Client: The target is a DUF2383 domain-containing protein from Latilactobacillus.

Target sequence: MPIQATTVPTTEYVIKLNRLLEKFVVFETVFDEYAQTCRNISLGKCLVNENLETLKLYFEQNLTVLRQFVAQAGSVEPPIVFEQINQELQNALADYVVATETMVDSLEGDELTVYQRIILGRSEQTVQRQRINQVLQAISKVSF

Starting minibinder sequence: MSPKERLDKIMEEILEIKEKSPDKGKELYQDVYEKLKKKADSDNSEYRFALYELLGFYLKNFDI

Backbone model:
């Protein structure tokens, strides 16, 4: 392994960022599926074992994994030129975790109210995805 | 064999392949996901829970 002086090479950082985004898409898919399940429950279109208690268990498991993923993403050292941009990435990921925590805490009570709260949480997650997209655009403009 | 029991065996196979080649493990995972998603969208609850298990399996076992 070569000795790192002060920064990670730009190419290495971009490769790691792309791997991070591949896994992040799977988290986004999970939360899309959970939102669809909440909708089905609120409409009475669920099967006997599709209920908020079971869904909360899956949410909690994936929240734990999401927290570990965000911590692992925070260990990636950016090149100096991307230090501020990488901080914005980490802030967006942290806020994505907060939105997810709020969604898990909302999984009780009236099923229509739960679904409405989940949709608001998904909206907040989408705001954080947009911040991540802005990071990618900023990196592209600098990396020429 | 139930969808969950079949999925458990497939997930074991994915891990065996991933140990030899992470890229081939991801390819097998993606193929299984696409097939399972189609079945889950047909409103069969056993396939929907199998889908949740498969998604969680990917998140736990494939590193950045």
């Amino acid at each position: 392994m070569p000795i790192q002086a002060t920064t990670v090479p730009t190419t290495e950082y971009v490769i790691k960022l792309n791997r991070l985004l591949e896994k992040f898409v799977v988290f986004e898919t999970v939360f899309d599926e959970y939102a669809q399940t909440c909708r089905n429950i609120s409409l009475g279109k669920c099967l006997v074992n599709e209920n908020l208690e079971t869904l909360k268990l899956y949410f909690e498991q994936n929240l734990t994994v999401l927290r570990q993923f965000v911590a692992q993403a925070g260990s990636v050292e950016p090149p100096i030129v991307f230090e501020q941009i990488n901080q914005e990435l980490q802030n967006a990921l942290a806020d994505y975790v907060v939105a997810t925590e709020t969604m898990v805490d909302s999984l009780e009570g009236d099923e229509l109210t739960v679904y409405q709260r989940i949709i608001l949480g998904r909206s907040e997650q989408t705001v954080q995805r947009q911040r991540i997209n802005q990071v990618l655009q900023a990196i592209s403009k600098v990396s020429f | 064999m139930s969808p969950k029991e079949r999925l458990d065996k497939i997930m074991e196979e994915i891990l065996e392949i991933k140990e030899k080649s992470p890229d081939k493990g991801k390819e097998l995972y993606q193929d299984v996901y696409e097939k399972l998603k189609k079945k889950a969208d047909s409103d069969n609850s056993e396939y929907r829970f199998a889908l949740y298990e498969l998604l969680g399996f990917y998140l736990k076992n494939f590193d950045i």

Consultant: Every structure and binding outcome here is computed, not measured.

Client: How does the binder fare with K4Q+S45L?

Consultant: Lys4, in the binder's first helix, has no consistent contact, while Ser45, in the third, rests against target Leu47. The mutant is predicted to bind worse, so the starting design remains our baseline. Without a reliable model of the mutant complex, neither mutation can be singled out.

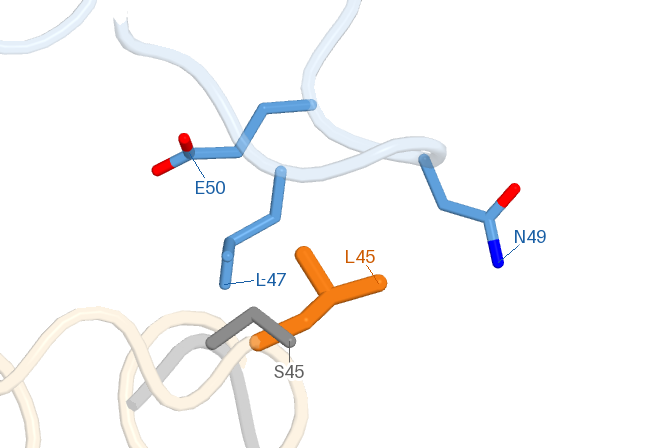
S45L, with the old side chain in gray, the new one in orange, and target Leu47, Asn49 and Glu50 in blue. Here and below, any dashes link polar atoms that lie close in one sampled model; the text counts only contacts that most of the models share.

Client: What about L51Y+Y58N+F62W?

Consultant: On the binder's third helix, Leu51 touches target Glu33 and Tyr58 covers target Val26. In its tail, the Phe62 backbone hydrogen-bonds to target Lys23. Predicted affinity decreases. The new contacts are uncertain, but a small, polar asparagine may cover the valine poorly.

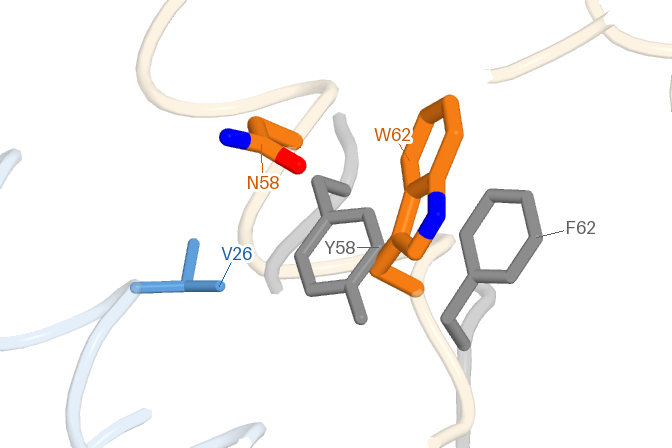
Y58N and F62W, shown with target Val26.

Client: And F49H+L59Y?

Consultant: Both sit on the third helix. Phe49 lies against target Asn49, Glu50, Thr54 and Tyr58. Leu59 nestles among target Lys23, Val26 and Phe27, with a backbone hydrogen bond to that lysine. The modelled interaction gets much weaker, leaving no dependable pose. Histidine offers less hydrophobic surface, and tyrosine may be too bulky for the leucine's place.

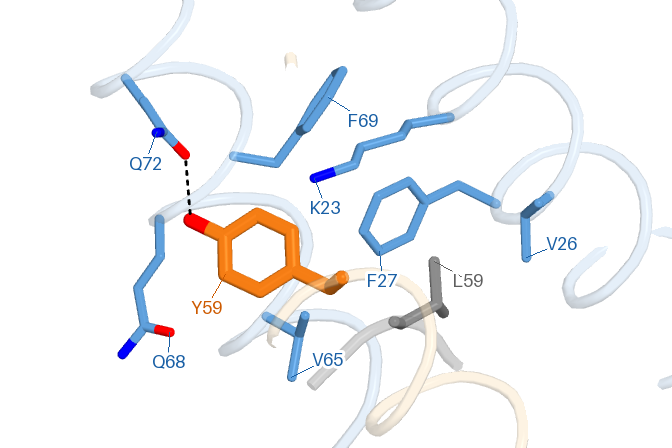
L59Y among target residues including Lys23, Val26 and Phe27.

Client: What happens with R48P+Y58R+I64V?

Consultant: Binder Arg48 forms salt bridges with target Glu33 and Glu50, binder Tyr58 meets target Val26, and the terminal Ile64 tucks against target Arg19, Leu20, Phe69 and Gln72. The calculation strongly disfavors this mutant. Its placement is unclear, though proline removes the charge behind those bridges and could distort the third helix.

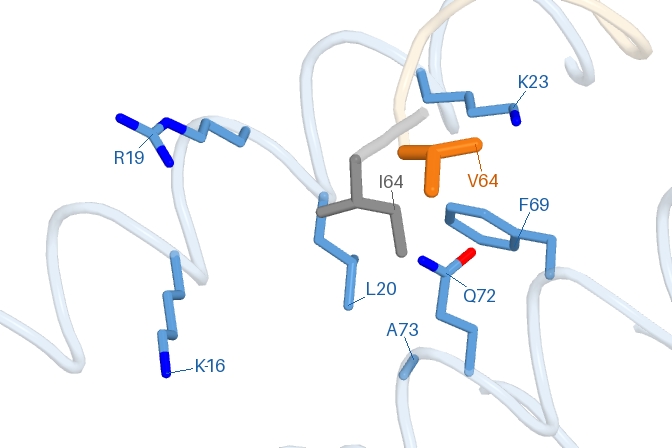
I64V laid onto the baseline pose, near target Arg19, Leu20, Phe69 and Gln72.

Client: How about L51H+L59F?

Consultant: Leu51 contacts target Glu33, and Leu59 sits by target Lys23, Val26 and Phe27. Predicted affinity decreases sharply, and no trustworthy pose emerges. A ring at binder position 59 again accompanies a large loss, which suggests limited room, although L51H could also contribute.

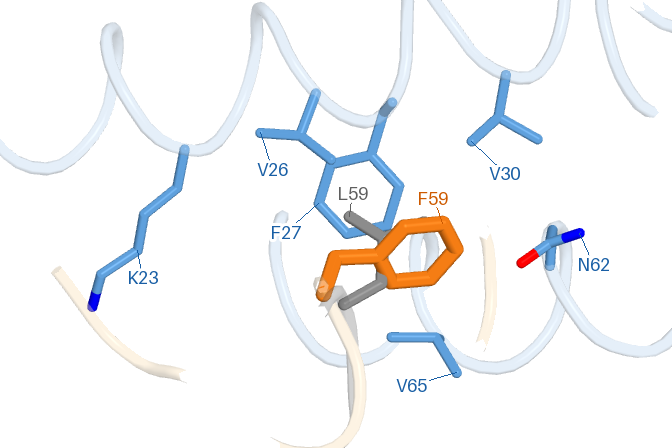
L59F with nearby target residues, including Val26, Phe27 and Val30.

Client: What does Y58W+L59Y+K60Y do?

Consultant: Binder Tyr58 and Leu59 share the patch around target Val26, whereas binder Lys60 has no regular partner. This mutant is predicted to bind far worse. Its contacts cannot be assigned, but consecutive large aromatics might crowd the end of the third helix.

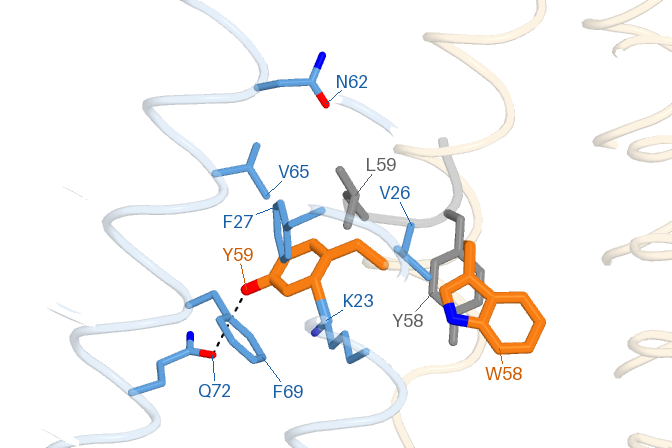
L59Y and Y58W beside target Lys23, Val26 and Phe27.

Client: And F49L+L55A?

Consultant: Binder Phe49 reaches the surface around target Thr54 and Tyr58, and binder Leu55 leans on target Val30. The pair is predicted to be deleterious. The geometry is unresolved, but both side chains shrink, so lost hydrophobic packing is a plausible cause.

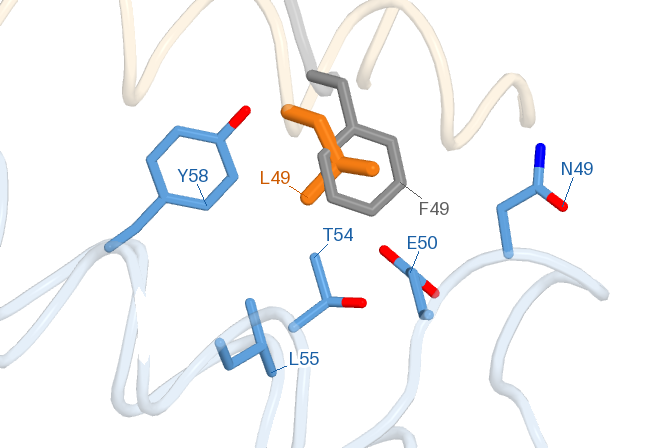
F49L facing target Asn49, Glu50, Thr54, Leu55 and Tyr58.

Client: Where does F49T+F62Y+I64Q land?

Consultant: Phe49 occupies that same surface, Phe62 bonds through its backbone to target Lys23, and Ile64 lies by target Leu20 and Phe69. The modelled interaction becomes far weaker, with no convincing arrangement. Threonine and glutamine may sacrifice nonpolar contact at both ends of the interface.

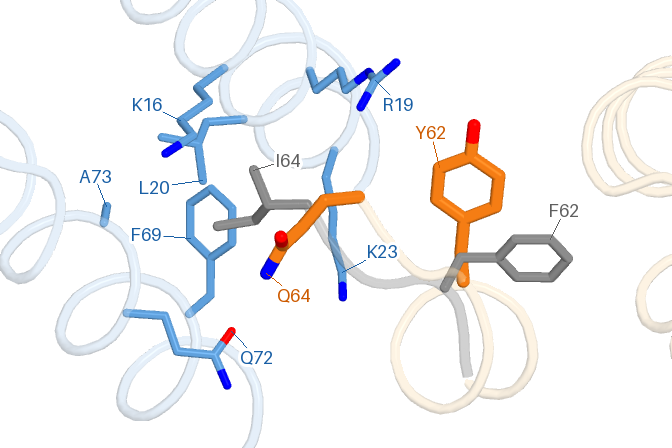
I64Q and F62Y near target Arg19, Leu20, Lys23 and Phe69.

Client: What about Y33E+F49E+E53D?

Consultant: Tyr33, on the binder's second helix, touches target Thr29. Phe49 adjoins target Glu50, and binder Glu53 hydrogen-bonds to target Tyr58. These mutations are heavily disfavored by the calculation. No pose is credible, but the added carboxylates could repel target Glu33 and Glu50, and aspartate may be too short for the hydrogen bond.

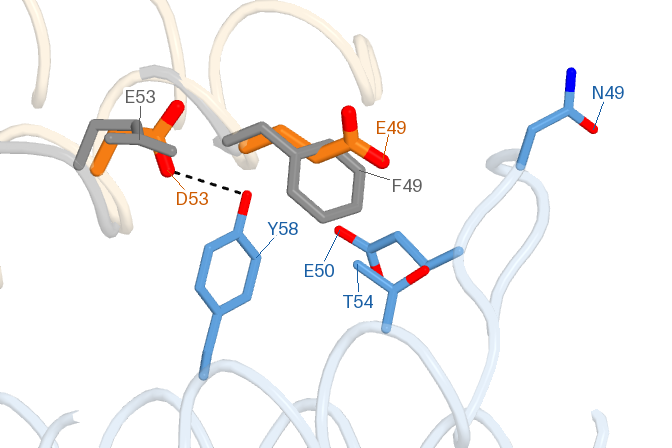
F49E and E53D with target Asn49, Glu50, Thr54 and Tyr58.

Client: How does P22E+Y29W+A50L fare?

Consultant: Binder Pro22, in the second helix, and Ala50, in the third, have no lasting target contact, while Tyr29 only grazes target Val26. The mutant is predicted to bind far better and becomes the baseline. The new residues touch no more than the old, although binder Lys26 now presses against target Glu22 and binder Tyr58 against target Lys23. Those contacts hardly explain so large a gain. The mutations may help seat the binder's helices.

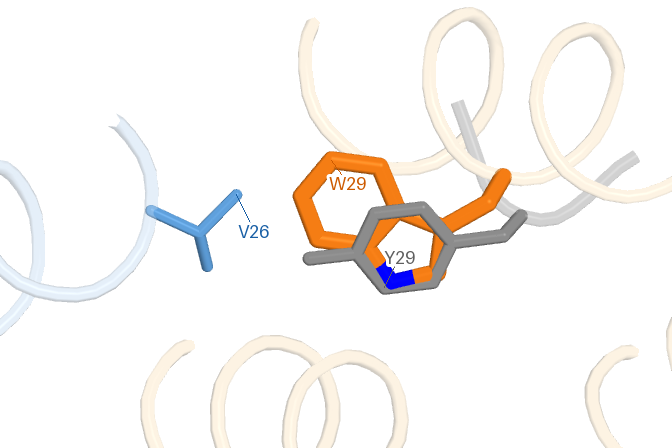
Y29W next to target Val26.

Client: On that baseline, what does Y52R+G56N do?

Consultant: In the third helix, Tyr52 lies against target Tyr34 and Tyr58 and hydrogen-bonds to target Thr37, while Gly56 has no stable partner. Predicted affinity increases, and both mutations are carried forward. Arg52 keeps the contacts with target Tyr34 and Thr37 and adds a salt bridge to target Glu50. Asn56 hydrogen-bonds to target Tyr34 and Asn62. Either could account for the gain, since both supply polar groups that complement this surface.

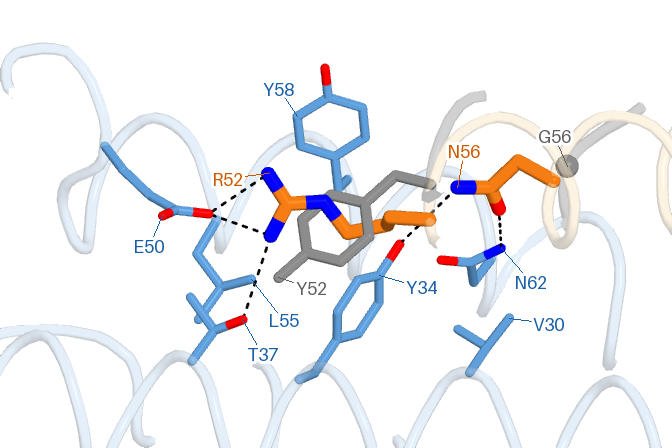
Y52R and G56N with target residues including Tyr34, Thr37, Glu50 and Asn62.

Client: And Y58R+L59A?

Consultant: Binder Tyr58 and Leu59 both contact target Lys23 and Val26, and the leucine also reaches target Phe27. The pair is predicted to be strongly deleterious, with no reliable pose. Alanine probably leaves a hydrophobic gap, while arginine brings positive charge toward the lysine.

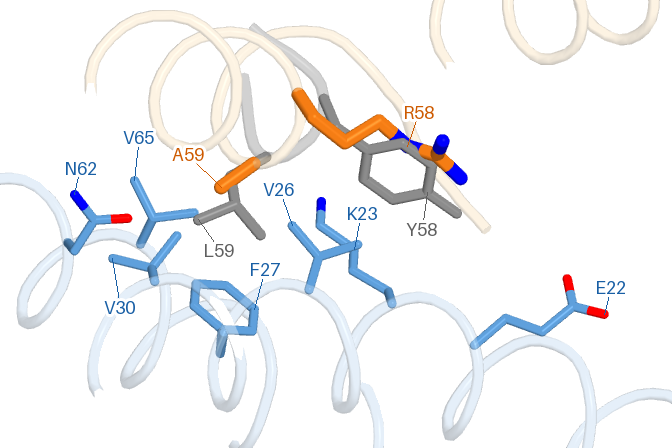
L59A and Y58R around target Lys23, Val26 and Phe27.

Client: What comes of L51R+F62D?

Consultant: Leu51 rests on target Glu33, and the Phe62 backbone bonds to target Lys23. This mutant is predicted to bind much worse. Both new charges look complementary, so the old contacts do not explain it, and the new ones are uncertain. Perhaps these hydrophobic side chains support the binder's own fold.

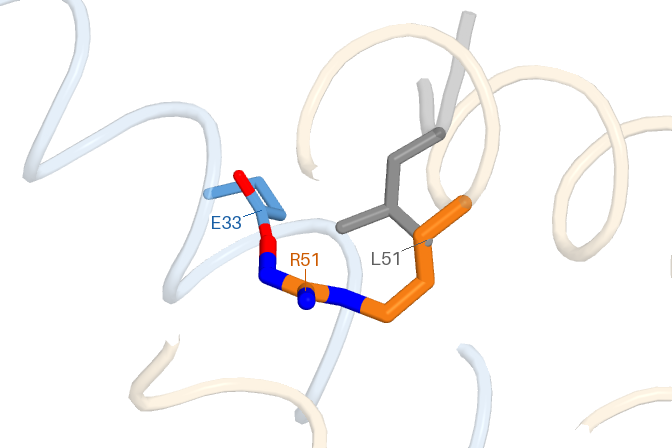
L51R beside target Glu33.

Client: How about D43G+S45L?

Consultant: Asp43, in the loop before the binder's third helix, makes no persistent contact, and Ser45 touches target Leu47. The modelled interaction gets stronger, making this the baseline. Gly43 also lacks a partner, but Leu45 spans target Cys46 and Leu47, and binder Arg48 settles against target Glu33. Broader hydrophobic contact may help. However, S45L also appears in the disfavored mutant with K4Q, so any benefit may depend on its surroundings, or come from the glycine.

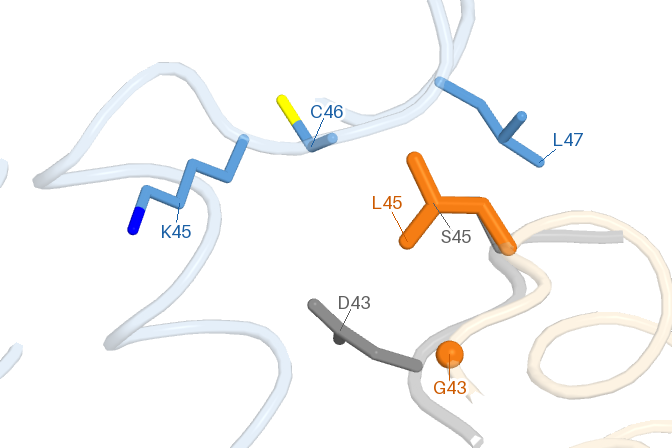
S45L and D43G alongside target Lys45, Cys46 and Leu47.

Client: What happens with K26Y+R48H?

Consultant: Binder Lys26 forms a salt bridge with target Glu22, despite lying near target Arg19, and Arg48 forms one with target Glu33. Predicted affinity decreases steeply. Tyr26 only brushes its glutamate, His48 makes a hydrogen bond in place of the bridge, and binder Asp23 loses its bridge to target Arg19. Poorer charge pairing is the likely cost.

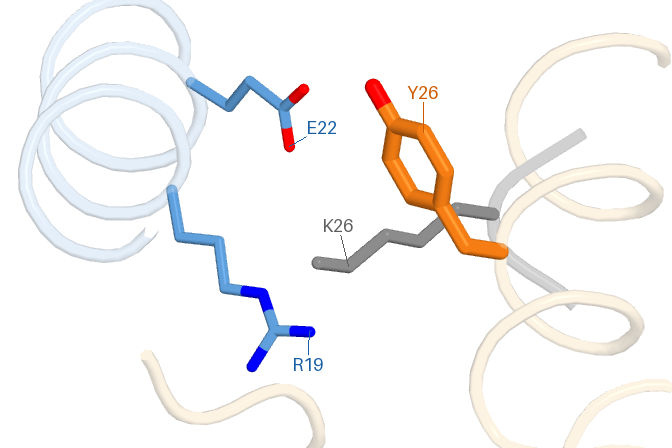
K26Y with target Arg19 and Glu22.

Client: And R52Y+I64E?

Consultant: Arg52 engages target Glu33, Tyr34, Thr37 and Glu50, while Ile64 fits against target Arg19, Leu20, Phe69 and Gln72. The modelled interaction gets much weaker. Tyr52 retains target Glu33 and Thr37 but cannot form the salt bridge, and binder Asn56 loses its bond to target Tyr34. Glu64 leaves the isoleucine's site and merely skims target Lys23. Since earlier baselines tolerate Tyr52, I suspect the charged tail matters more, though nothing isolates it.

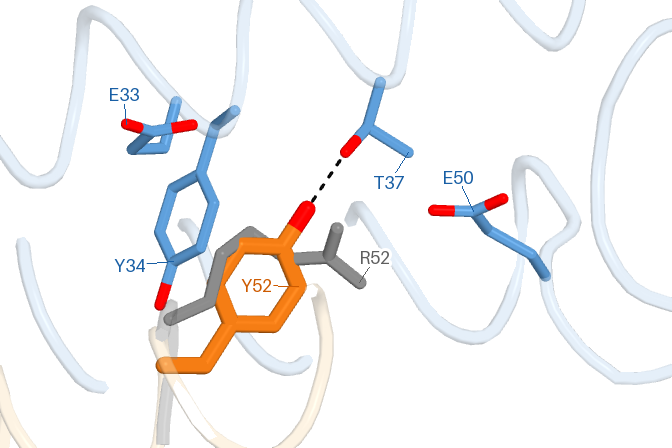
R52Y facing target Glu33, Tyr34, Thr37 and Glu50.

Client: What about E22N+R48M?

Consultant: The binder's Glu22 has no consistent contact, whereas Arg48 both lies against target Glu33 and pairs with its charge. The calculation disfavors this mutant by a wide margin and cannot place it confidently. Methionine is long but uncharged. Together with the histidine mutant, this suggests position 48 needs its charge, although each carries another mutation.

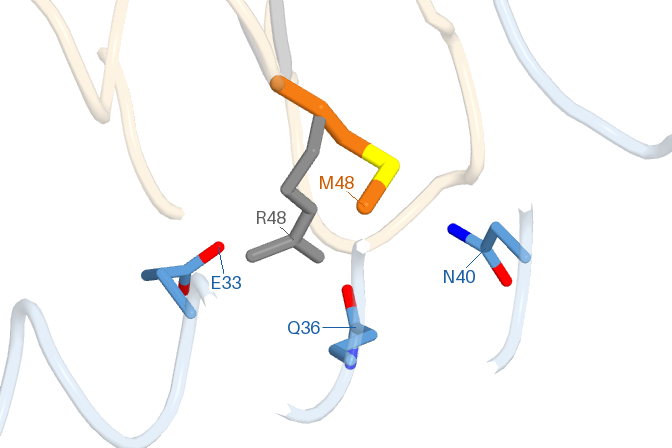
R48M laid onto the baseline pose, with target Glu33, Gln36 and Asn40.

Client: How does E22R+D63E do?

Consultant: Binder Glu22 is unengaged, and Asp63 in the tail lightly touches target Lys23 and Gln72. The mutant is predicted to bind worse. Glu63 behaves much like the aspartate, but Arg22 comes up against target Arg19, which loses its salt bridge with binder Asp23. Repulsion between the arginines seems a reasonable explanation.

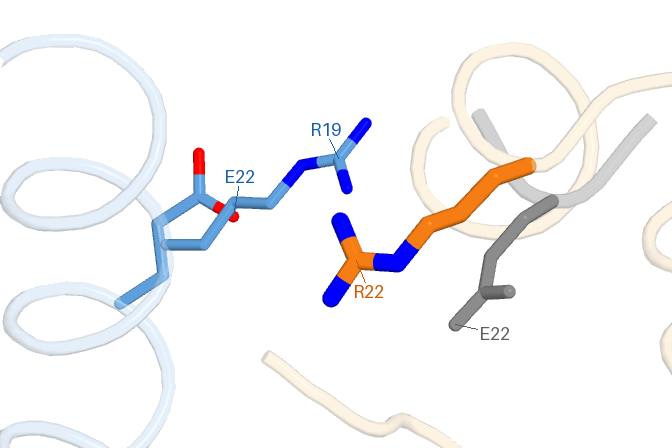
Binder mutation E22R near target Arg19 and Glu22.

Client: And Y58I+F62W?

Consultant: Binder Tyr58 covers target Lys23 and Val26, and the Phe62 backbone bonds to that lysine. Predicted affinity decreases greatly. Trp62 keeps the backbone bond, but Ile58 reaches only the valine, and the bridge from binder Asp23 to target Arg19 disappears. Isoleucine may lack the ring's reach, or tryptophan's bulk may shift this end of the binder.

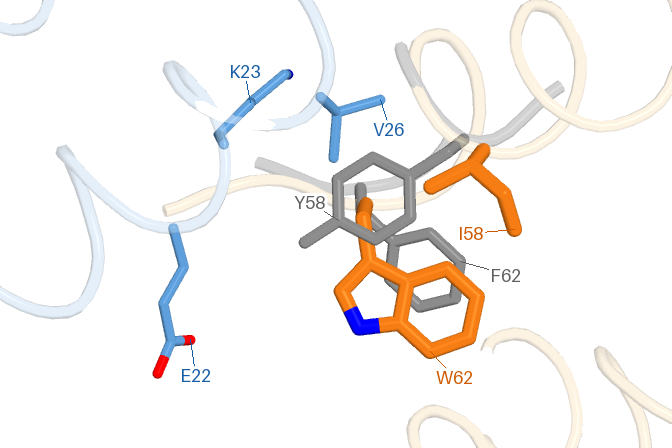
Y58I and F62W with target Glu22, Lys23 and Val26.

Client: Which design comes out best overall?

Consultant: The one carrying P22E+Y29W+D43G+S45L+A50L+Y52R+G56N. It is predicted to bind far better than the start, with a confidently modelled interface.

Its sequence: MSPKERLDKIMEEILEIKEKSEDKGKELWQDVYEKLKKKADSGNLEYRFLLRELLNFYLKNFDI

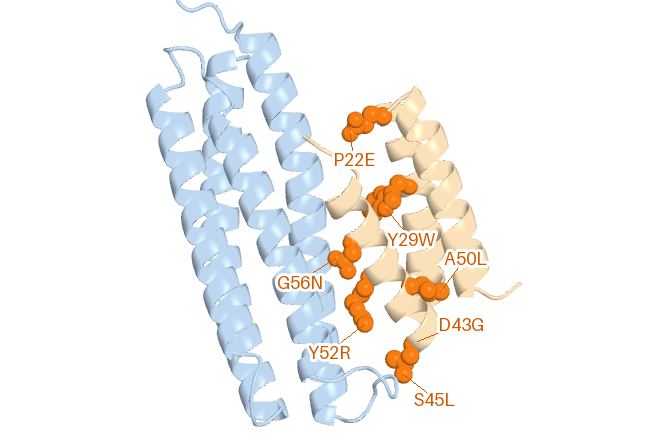
The whole final complex, with the target pale blue, the binder pale orange and the side chains that differ from the start as orange spheres.

Client: So what does this target want from a binder?

Consultant: The predictions favor an interface carried mainly by the binder's third helix and tail, though the mutations come in groups, so individual preferences are inferred. In the polar middle, they favor arginines at 48 and 52 facing target Glu33 and Glu50, with hydrogen bonds from Asn56 to target Tyr34 and Asn62 and from Glu53 to target Tyr58. On the second helix, binder Asp23 and Lys26 complement target Arg19 and Glu22.

On either side of that middle, they favor hydrophobic packing: Leu45 and Phe49 by target Leu47, binder Leu55 on target Val30, binder Tyr58 and Leu59 around target Lys23 and Val26, and Ile64 against target Leu20 and Phe69. Binder Glu22, Trp29 and Leu50 are favored as a set despite scant contact, as is Gly43 alongside Leu45.

On the binder, the predictions argue against aromatics or alanine at 59, losing the charge at 48, polar replacements at 49 or 64, and arginine at 22. Every mutant replacing the binder's Leu51, Tyr58 or Phe62 is also disfavored by the calculation.